# Mutating a minibinder against a Clostridioides difficile recombinase family protein

The target was a recombinase family protein from Clostridioides difficile.

Target sequence: MIIIYGYCRVSTKNQTDNNSLYQQQQEILNKYNDAKIIKETYTGTTTNRPKFEKIISSLKKGDLLVATKLDRLARSTSEGIQLGDMCIQESVILLLQS

Starting minibinder: SEAQRFIRVARRKARAARSEESYEAFYGFLQWGFRNIGFSRRDRAEIADIVREVMRAHRGNEVVEREARKTAAKQISPRAAALARIVRRVRREV

The predicted pose of the binder on its target:
């Protein structure tokens, strides 16, 4: 069974960021109406992303990982390149919306 | 360098792409790269070669042409506009 993970993230908890989470969710659901939406709010200076890391550990061949921008998934250029490479090997589709 | 690492991964993605989703992912990865990585003129030429390889290998494929048109039409940051220009140029050549 193929799972579509929709990952939404903001760096702070405020009204603008809550609207951003909702907008990210709606953009993903508009294209993948059966996506499993995961929301992560991030308030510190750390790179801790437990929900994201749980998704990564759960990915199976053929699954989709969707975010509105890759910077929702990758915290650095190096990590973005690594995620791109990992998705090739696992046949996981990383979809980005502008 | 990060640019060369990116290009190696982009080439592998281009060669592995077989589905509409994987072509979308390929072009999305390129757009992310243009927003986040400083590409030299030489790097941009290598990326143009990758795009050309994809479009030649799948000439007449409706999905590939549709995704290339979508990428060429995107209006995003000035840095990402360079990718749109590359794709438009390659489409004229192919």
């Amino acid at each position: 069974m193929i799972i579509i993970y929709g990952y939404c993230r903001v760096s702070t908890k405020n009204q603008t960021d809550n609207n951003s989470l909702y907008q990210q969710q709606q953009e993903i659901l508009n294209k993948y109406n059966d996506a499993k939406i995961i929301k992560e709010t991030y308030t510190g200076t750390t790179t801790n992303r437990p929900k994201f890391e749980k998704i990564i550990s759960s990915l199976k061949k053929g699954d989709l990982l969707v975010a509105t921008k890759l910077d929702r998934l990758a915290r650095s250029t190096s990590e973005g390149i690594q995620l791109g490479d990992m998705c090739i090997q696992e046949s996981v589709i990383l979809l980005l919306q502008s | 360098s990060e640019a060369q690492r990116f290009i190696r991964v982009a080439r592998r993605k281009a060669r592995a792409a077989r589905s509409e989703e994987s072509y979308e992912a390929f072009y999305g990865f390129l757009q992310w790269g243009f927003r986040n990585i400083g590409f030299s003129r030489r790097d941009r030429a290598e990326i143009a070669d990758i795009v050309r390889e994809v479009m030649r290998a799948h000439r007449g494929n409706e999905v590939v042409e549709r995704e290339a048109r979508k990428t060429a039409a995107k209006q995003i940051s000035p840095r990402a506009a360079a990718l749109a220009r590359i794709v438009r140029r390659v489409r004229r050549e192919v």

All structures and outcomes below were computed, not measured, with each mutation's effect judged by comparing predicted interfaces.

Design 1. K13M, in the binder's first helix, was predicted to stabilize the complex relative to the starting design. Lys13 had lain against the target's Gly84 and Ile88 and hydrogen bonded to the Gly84 backbone. Methionine gave up that bond but touched both residues and the target's Cys87 too. A flexible, uncharged side chain probably suited this largely nonpolar patch better. This design became the running best.

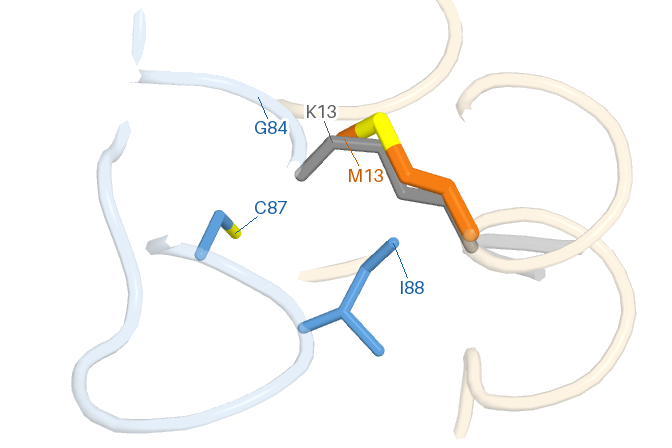
K13M beside the target's Gly84, Cys87 and Ile88, with the old side chain in gray, the new one in orange and target residues in blue. The close-ups each come from a single predicted structure, whose polar contacts are dashed; the text counts only contacts that most of the models share.

Design 2. E2G, near the start of the first helix, left predicted stability about the same. Glu2 had rested on the target's Thr77, whereas glycine only grazed the target's Ile81. Since the whole side chain could go without a clear cost, glutamate was probably contributing little here. The running best kept Glu2.

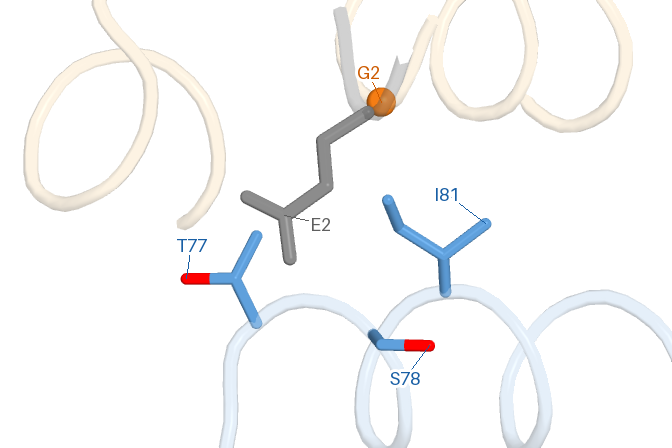
E2G with the target's Thr77, Ser78 and Ile81.

Design 3. R35Y, in the binder's second helix, was predicted to neither stabilize nor destabilize the complex. Arg35 had formed a salt bridge with the target's Asp71, and tyrosine found no lasting partner. The bridge may have been worth little, as exposed ion pairs often are, or small shifts in packing elsewhere may have offset its loss. The mutation was not kept.

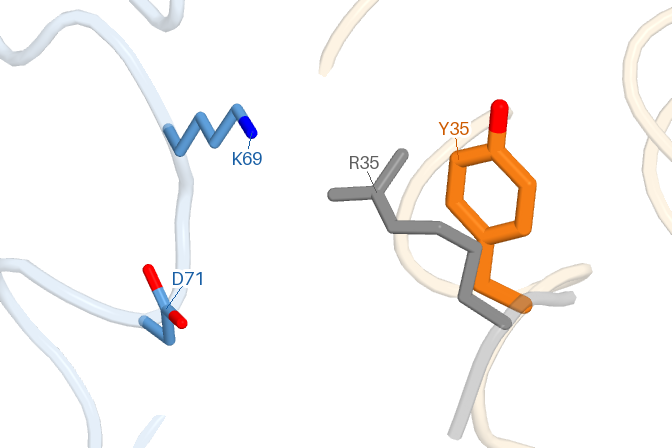
R35Y with the target's Lys69 and Asp71.

Design 4. With E2L, the prediction was a more stable complex. Where Glu2 had reached only the target's Thr77, leucine lay across Thr77, Ser78 and Ile81. The binder's Arg5 also regained a hydrogen bond to the target's Ser78 that had disappeared in design 1. Given that removing the side chain had changed little, the gain likely came from adding hydrophobic packing more than from shedding a charge. This design, carrying K13M+E2L, became the running best.

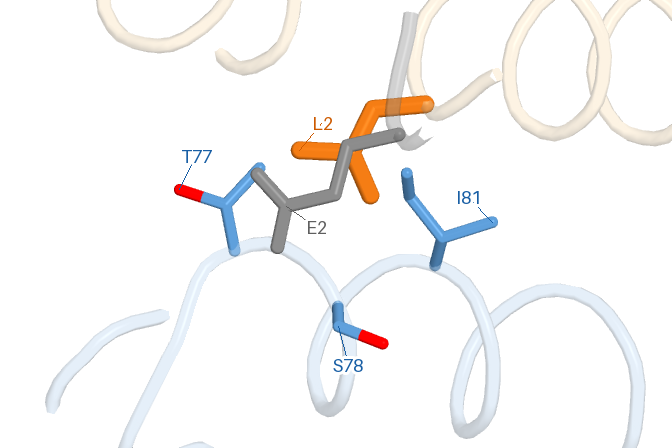
E2L with the target's Thr77, Ser78 and Ile81.

Design 5. E62R, in the binder's fourth helix, made no appreciable difference to predicted stability. Neither glutamate nor arginine kept up any contact with the target, which probably explains why even a charge reversal went unnoticed. The running best was unchanged.

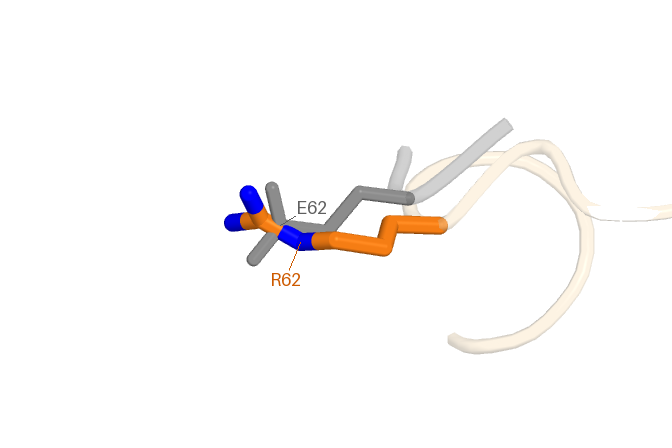
E62R, with no target residue near enough to be drawn.

Design 6. E24D, in the second helix, gave a complex predicted to be about as stable as the running best. Like glutamate, aspartate formed a salt bridge with the target's Lys31 and leaned on its Leu95. The site evidently had enough slack for an acid one carbon shorter. Glu24 was retained.

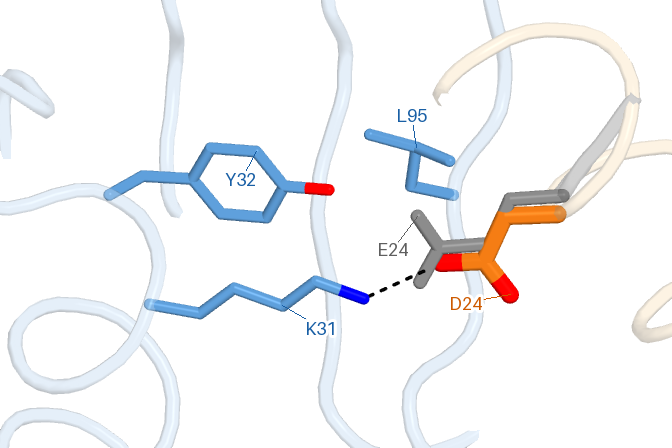
E24D with the target's Lys31, Tyr32 and Leu95.

Design 7. R12S, in the first helix, was predicted to destabilize the complex greatly. Arg12 had paired with the target's Asp85 while lying against its Ile88. The serine variant settled into a different pose, in which Ser12 hydrogen bonded to the backbone of the target's Leu95. Serine has neither arginine's charge nor its reach, and the shift suggested that Arg12 helped fix the binder's position. The mutation was dropped.

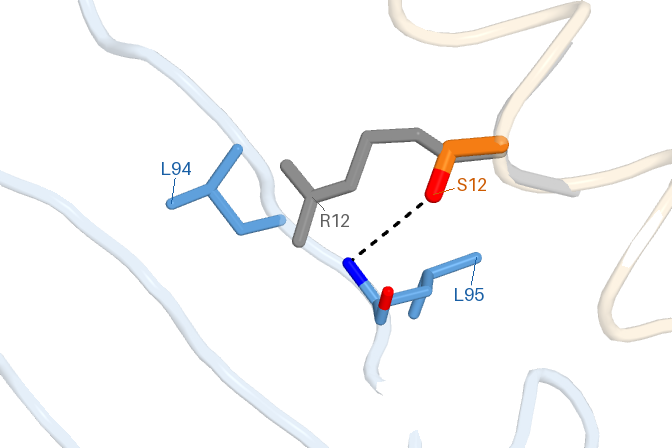
R12S with the target's Leu94 and Leu95, the old binder laid onto the new pose.

Design 8. V9A, also in the first helix, lowered the predicted stability of the complex. Val9 had sat against the target's Gly84 and Asp85, but alanine merely brushed Asp85 and Ile88. The binder's Met13 lost touch with the target's Gly84 as well. Glycine leaves a hollow on a helix surface, and valine's two methyl groups probably helped fill it. Val9 stayed.

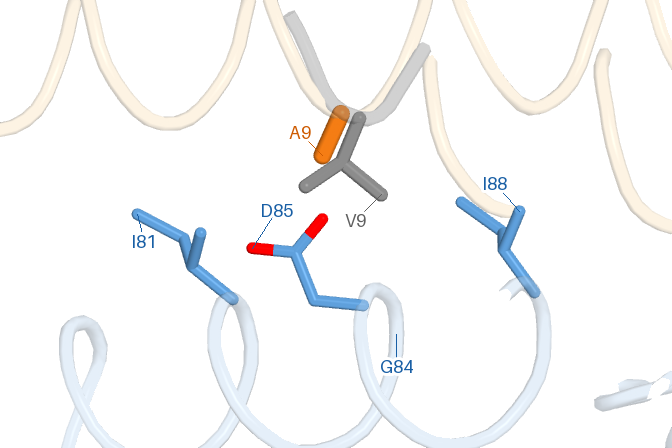
V9A with the target's Ile81, Gly84, Asp85 and Ile88.

Design 9. W32F, in the second helix, was essentially neutral for predicted stability. Trp32 had covered the target's Leu70, Thr77, Gly80, Ile81 and Leu96. Phenylalanine traded the last two for Asp71 and Ala74, while the binder's Phe29 picked up the target's Leu70, Ile81 and Gly84. The two rings may together have made up for the larger indole. The running best kept tryptophan.

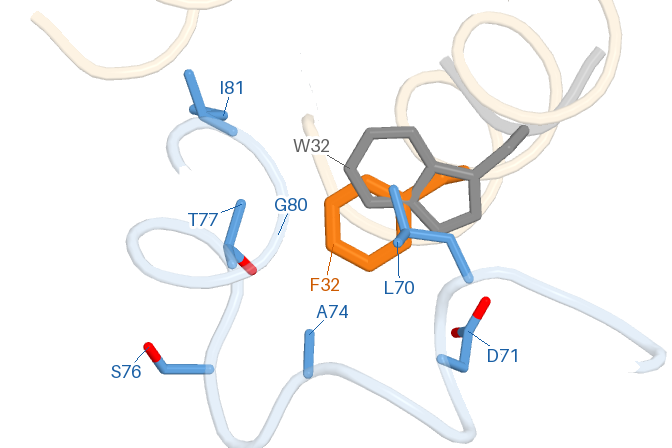
W32F with the target's Leu70, Asp71, Ala74, Ser76, Thr77, Gly80 and Ile81.

Design 10. I37Y, in the loop after the second helix, was predicted to destabilize the complex. Ile37 had nestled against the target's Thr77, whereas tyrosine made no persistent contact. A hydrogen bond from the binder's Arg35 to the target's Ser98 backbone also vanished, although design 9 had lost it without harm. The likelier cause was that a long, flat ring fitted poorly where a compact side chain had sat. Ile37 remained.

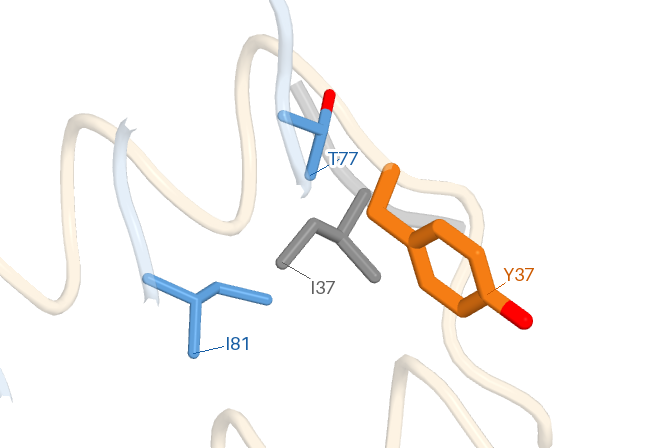
I37Y with the target's Thr77 and Ile81.

Design 11. R12N brought a large predicted destabilization. The model could not place this variant on the target with confidence, so no new contacts could be read from it. Asparagine, like serine, is short and uncharged, and presumably could not replace arginine's salt bridge to the target's Asp85 or its packing on Ile88. Neither variant separated the value of the charge from that of the length. The running best kept Arg12.

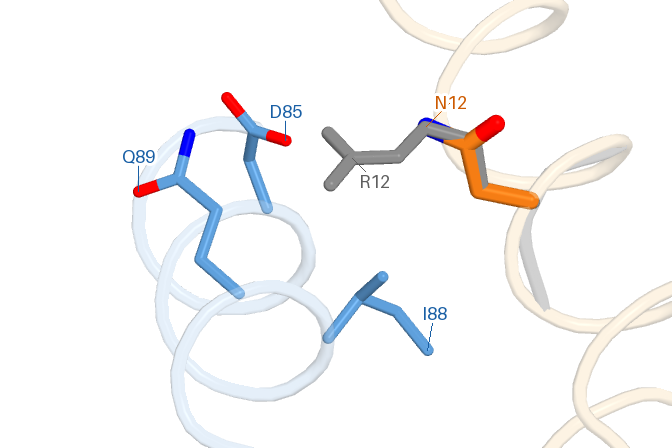
R12N with the target's Asp85, Ile88 and Gln89, the variant laid onto the earlier design's pose.

Design 12. M13K, which restored the original lysine while keeping Leu2, was predicted to destabilize the complex sharply. Met13 had rested on the target's Gly84 and Ile88, but lysine now formed a salt bridge with Asp85 instead. The binder's Glu24 and Arg35 also lost their respective contacts with the target's Leu95 and Ser98. In line with design 1, nonpolar packing seemed more valuable here than a charged group, even one that found a partner. Met13 was retained.

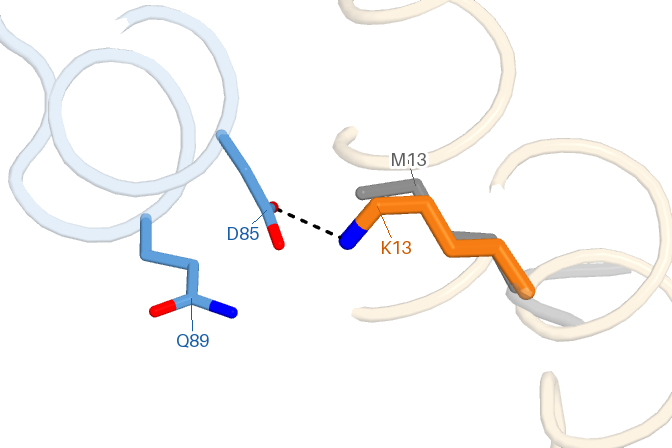
M13K with the target's Asp85 and Gln89, the old binder laid onto the new pose.

Design 13. A25G, in the second helix, left the complex about as stable in the prediction. Ala25 had only skimmed the target's strand at Ile93, Leu94 and Leu95, and glycine stayed in marginal contact with the last two. The alanine methyl group apparently added little to the interface. The mutation was not carried forward.

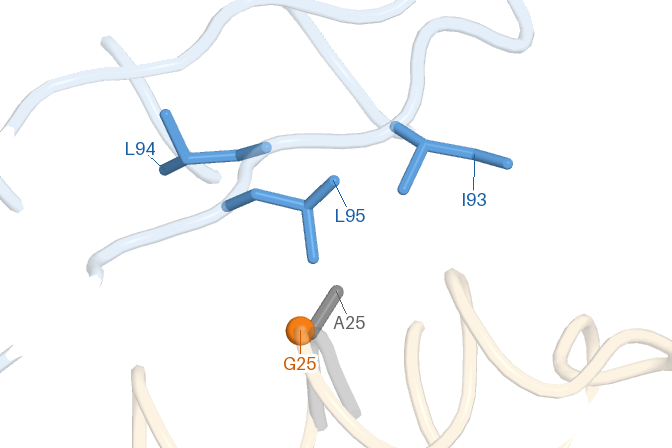
A25G with the target's Ile93, Leu94 and Leu95.

Design 14. E21M, early in the second helix, was predicted to make the complex less stable. Glu21 had lain against the target's Leu64, Ile93 and Leu95, and methionine kept only the first two. A hydrophobic residue might have seemed a natural match for these strand residues, yet it covered fewer of them. The lost Leu95 contact may have mattered, though the contacts did not fully explain the result. Glu21 stayed.

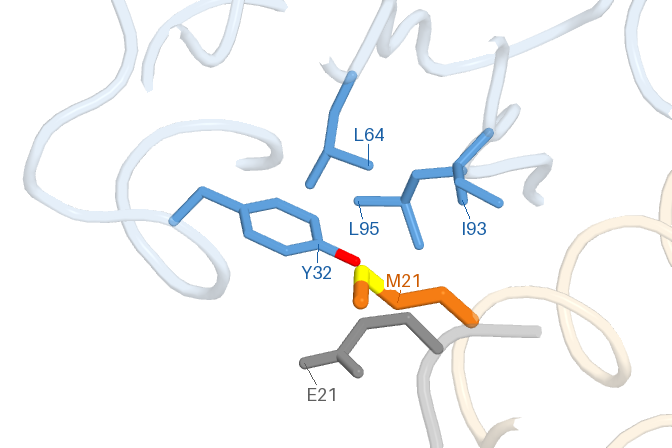
E21M with the target's Tyr32, Leu64, Ile93 and Leu95.

Design 15. L2I had no clear effect on predicted stability. Isoleucine met the same target residues as leucine: Thr77, Ser78 and Ile81. This patch seemed to reward an aliphatic side chain of about this size, regardless of where it branched. The running best kept Leu2.

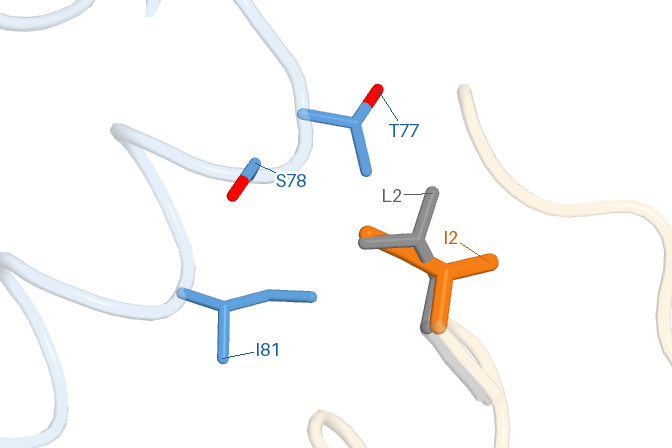
L2I with the target's Thr77, Ser78 and Ile81.

Design 16. With E21D, predicted stability held roughly level. The shorter aspartate no longer reached the target's Leu64 but still touched Ile93 and Leu95. Set beside methionine, this suggested that the Leu95 contact, the negative charge or both mattered more than reaching Leu64, although neither acid showed a salt bridge. The running best was unchanged.

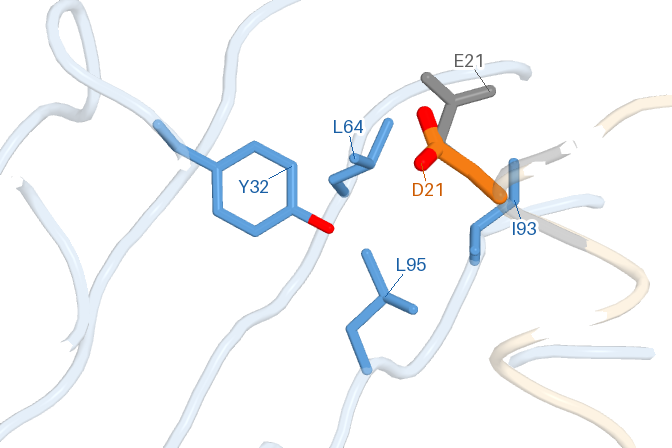
E21D with the target's Tyr32, Leu64, Ile93 and Leu95.

Design 17. A25R was predicted to destabilize the complex. Where alanine had hardly touched the target, arginine pressed against its Cys87 and Leu94. Meanwhile the binder's Glu21 came away from the target's Ile93, and the binder's Glu24 from its Leu95. Since glycine had been tolerated, the likely problem was a bulky, charged group crowding a nonpolar space and displacing its neighbors. Ala25 remained.

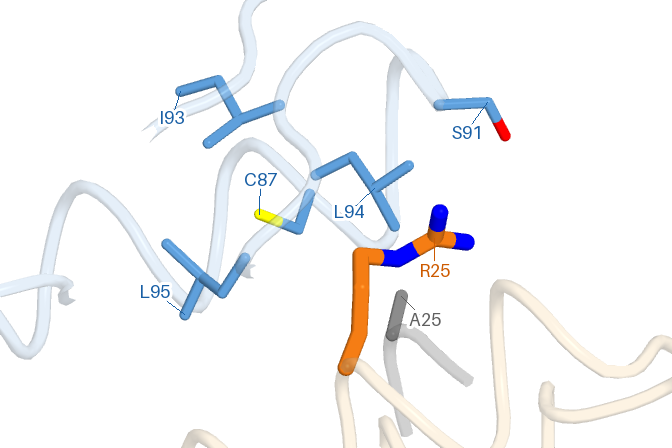
A25R with the target's Cys87, Ser91, Ile93, Leu94 and Leu95.

Design 18. S22V, in the second helix, resulted in a predicted loss of stability. Ser22 had made only glancing contact with the target's Ile93, and valine settled against its Val92. However, the binder's Glu21 lost the target's Ile93 and Leu95, and the binder's Arg12 lost its packing on the target's Ile88. The added bulk may have nudged the helix away from more useful contacts. The mutation was dropped.

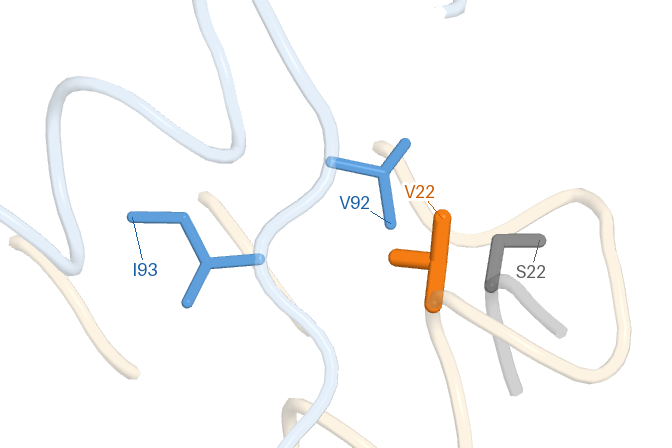
S22V with the target's Val92 and Ile93.

The best design overall was design 4, E2L+K13M, which was predicted with confidence to form a far more stable complex than the starting minibinder.

Final sequence: SLAQRFIRVARRMARAARSEESYEAFYGFLQWGFRNIGFSRRDRAEIADIVREVMRAHRGNEVVEREARKTAAKQISPRAAALARIVRRVRREV

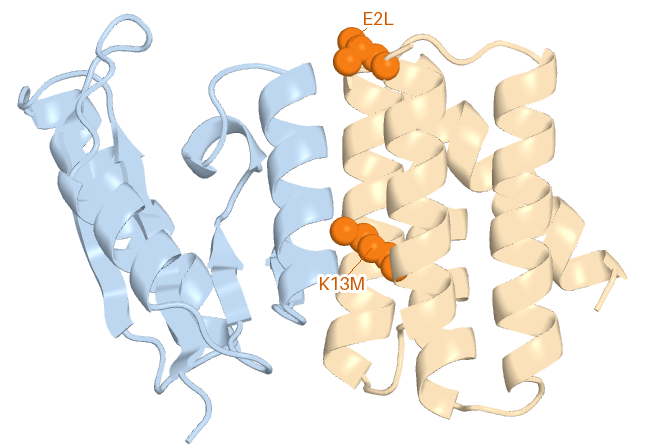
The whole final complex, with the target in pale blue, the binder in pale orange and the side chains that differ from the start as orange spheres.

The predictions favored a binder that covered the target's helical surface from Thr77 to Ile88 with mostly nonpolar side chains. On the binder, that meant leucine or isoleucine at position 2, valine over alanine at 9, methionine over lysine at 13, and isoleucine over tyrosine at 37. Either tryptophan or phenylalanine served at 32. The key charged residue was the binder's Arg12, paired with the target's Asp85. The binder's Arg5 and Phe6 also met this surface but were never varied.

Along the target's strand around Ile93 and Leu95, the predictions favored restraint: glutamate or aspartate at binder positions 21 and 24, the latter facing the target's Lys31, and small residues at 22 and 25. Binder positions 35 and 62 each tolerated the one replacement tried. Above all, the predictions argued against a short, neutral residue at 12 or a lysine at 13, and then against lost packing at 9 or 37, methionine at 21, and added bulk at 22 or 25.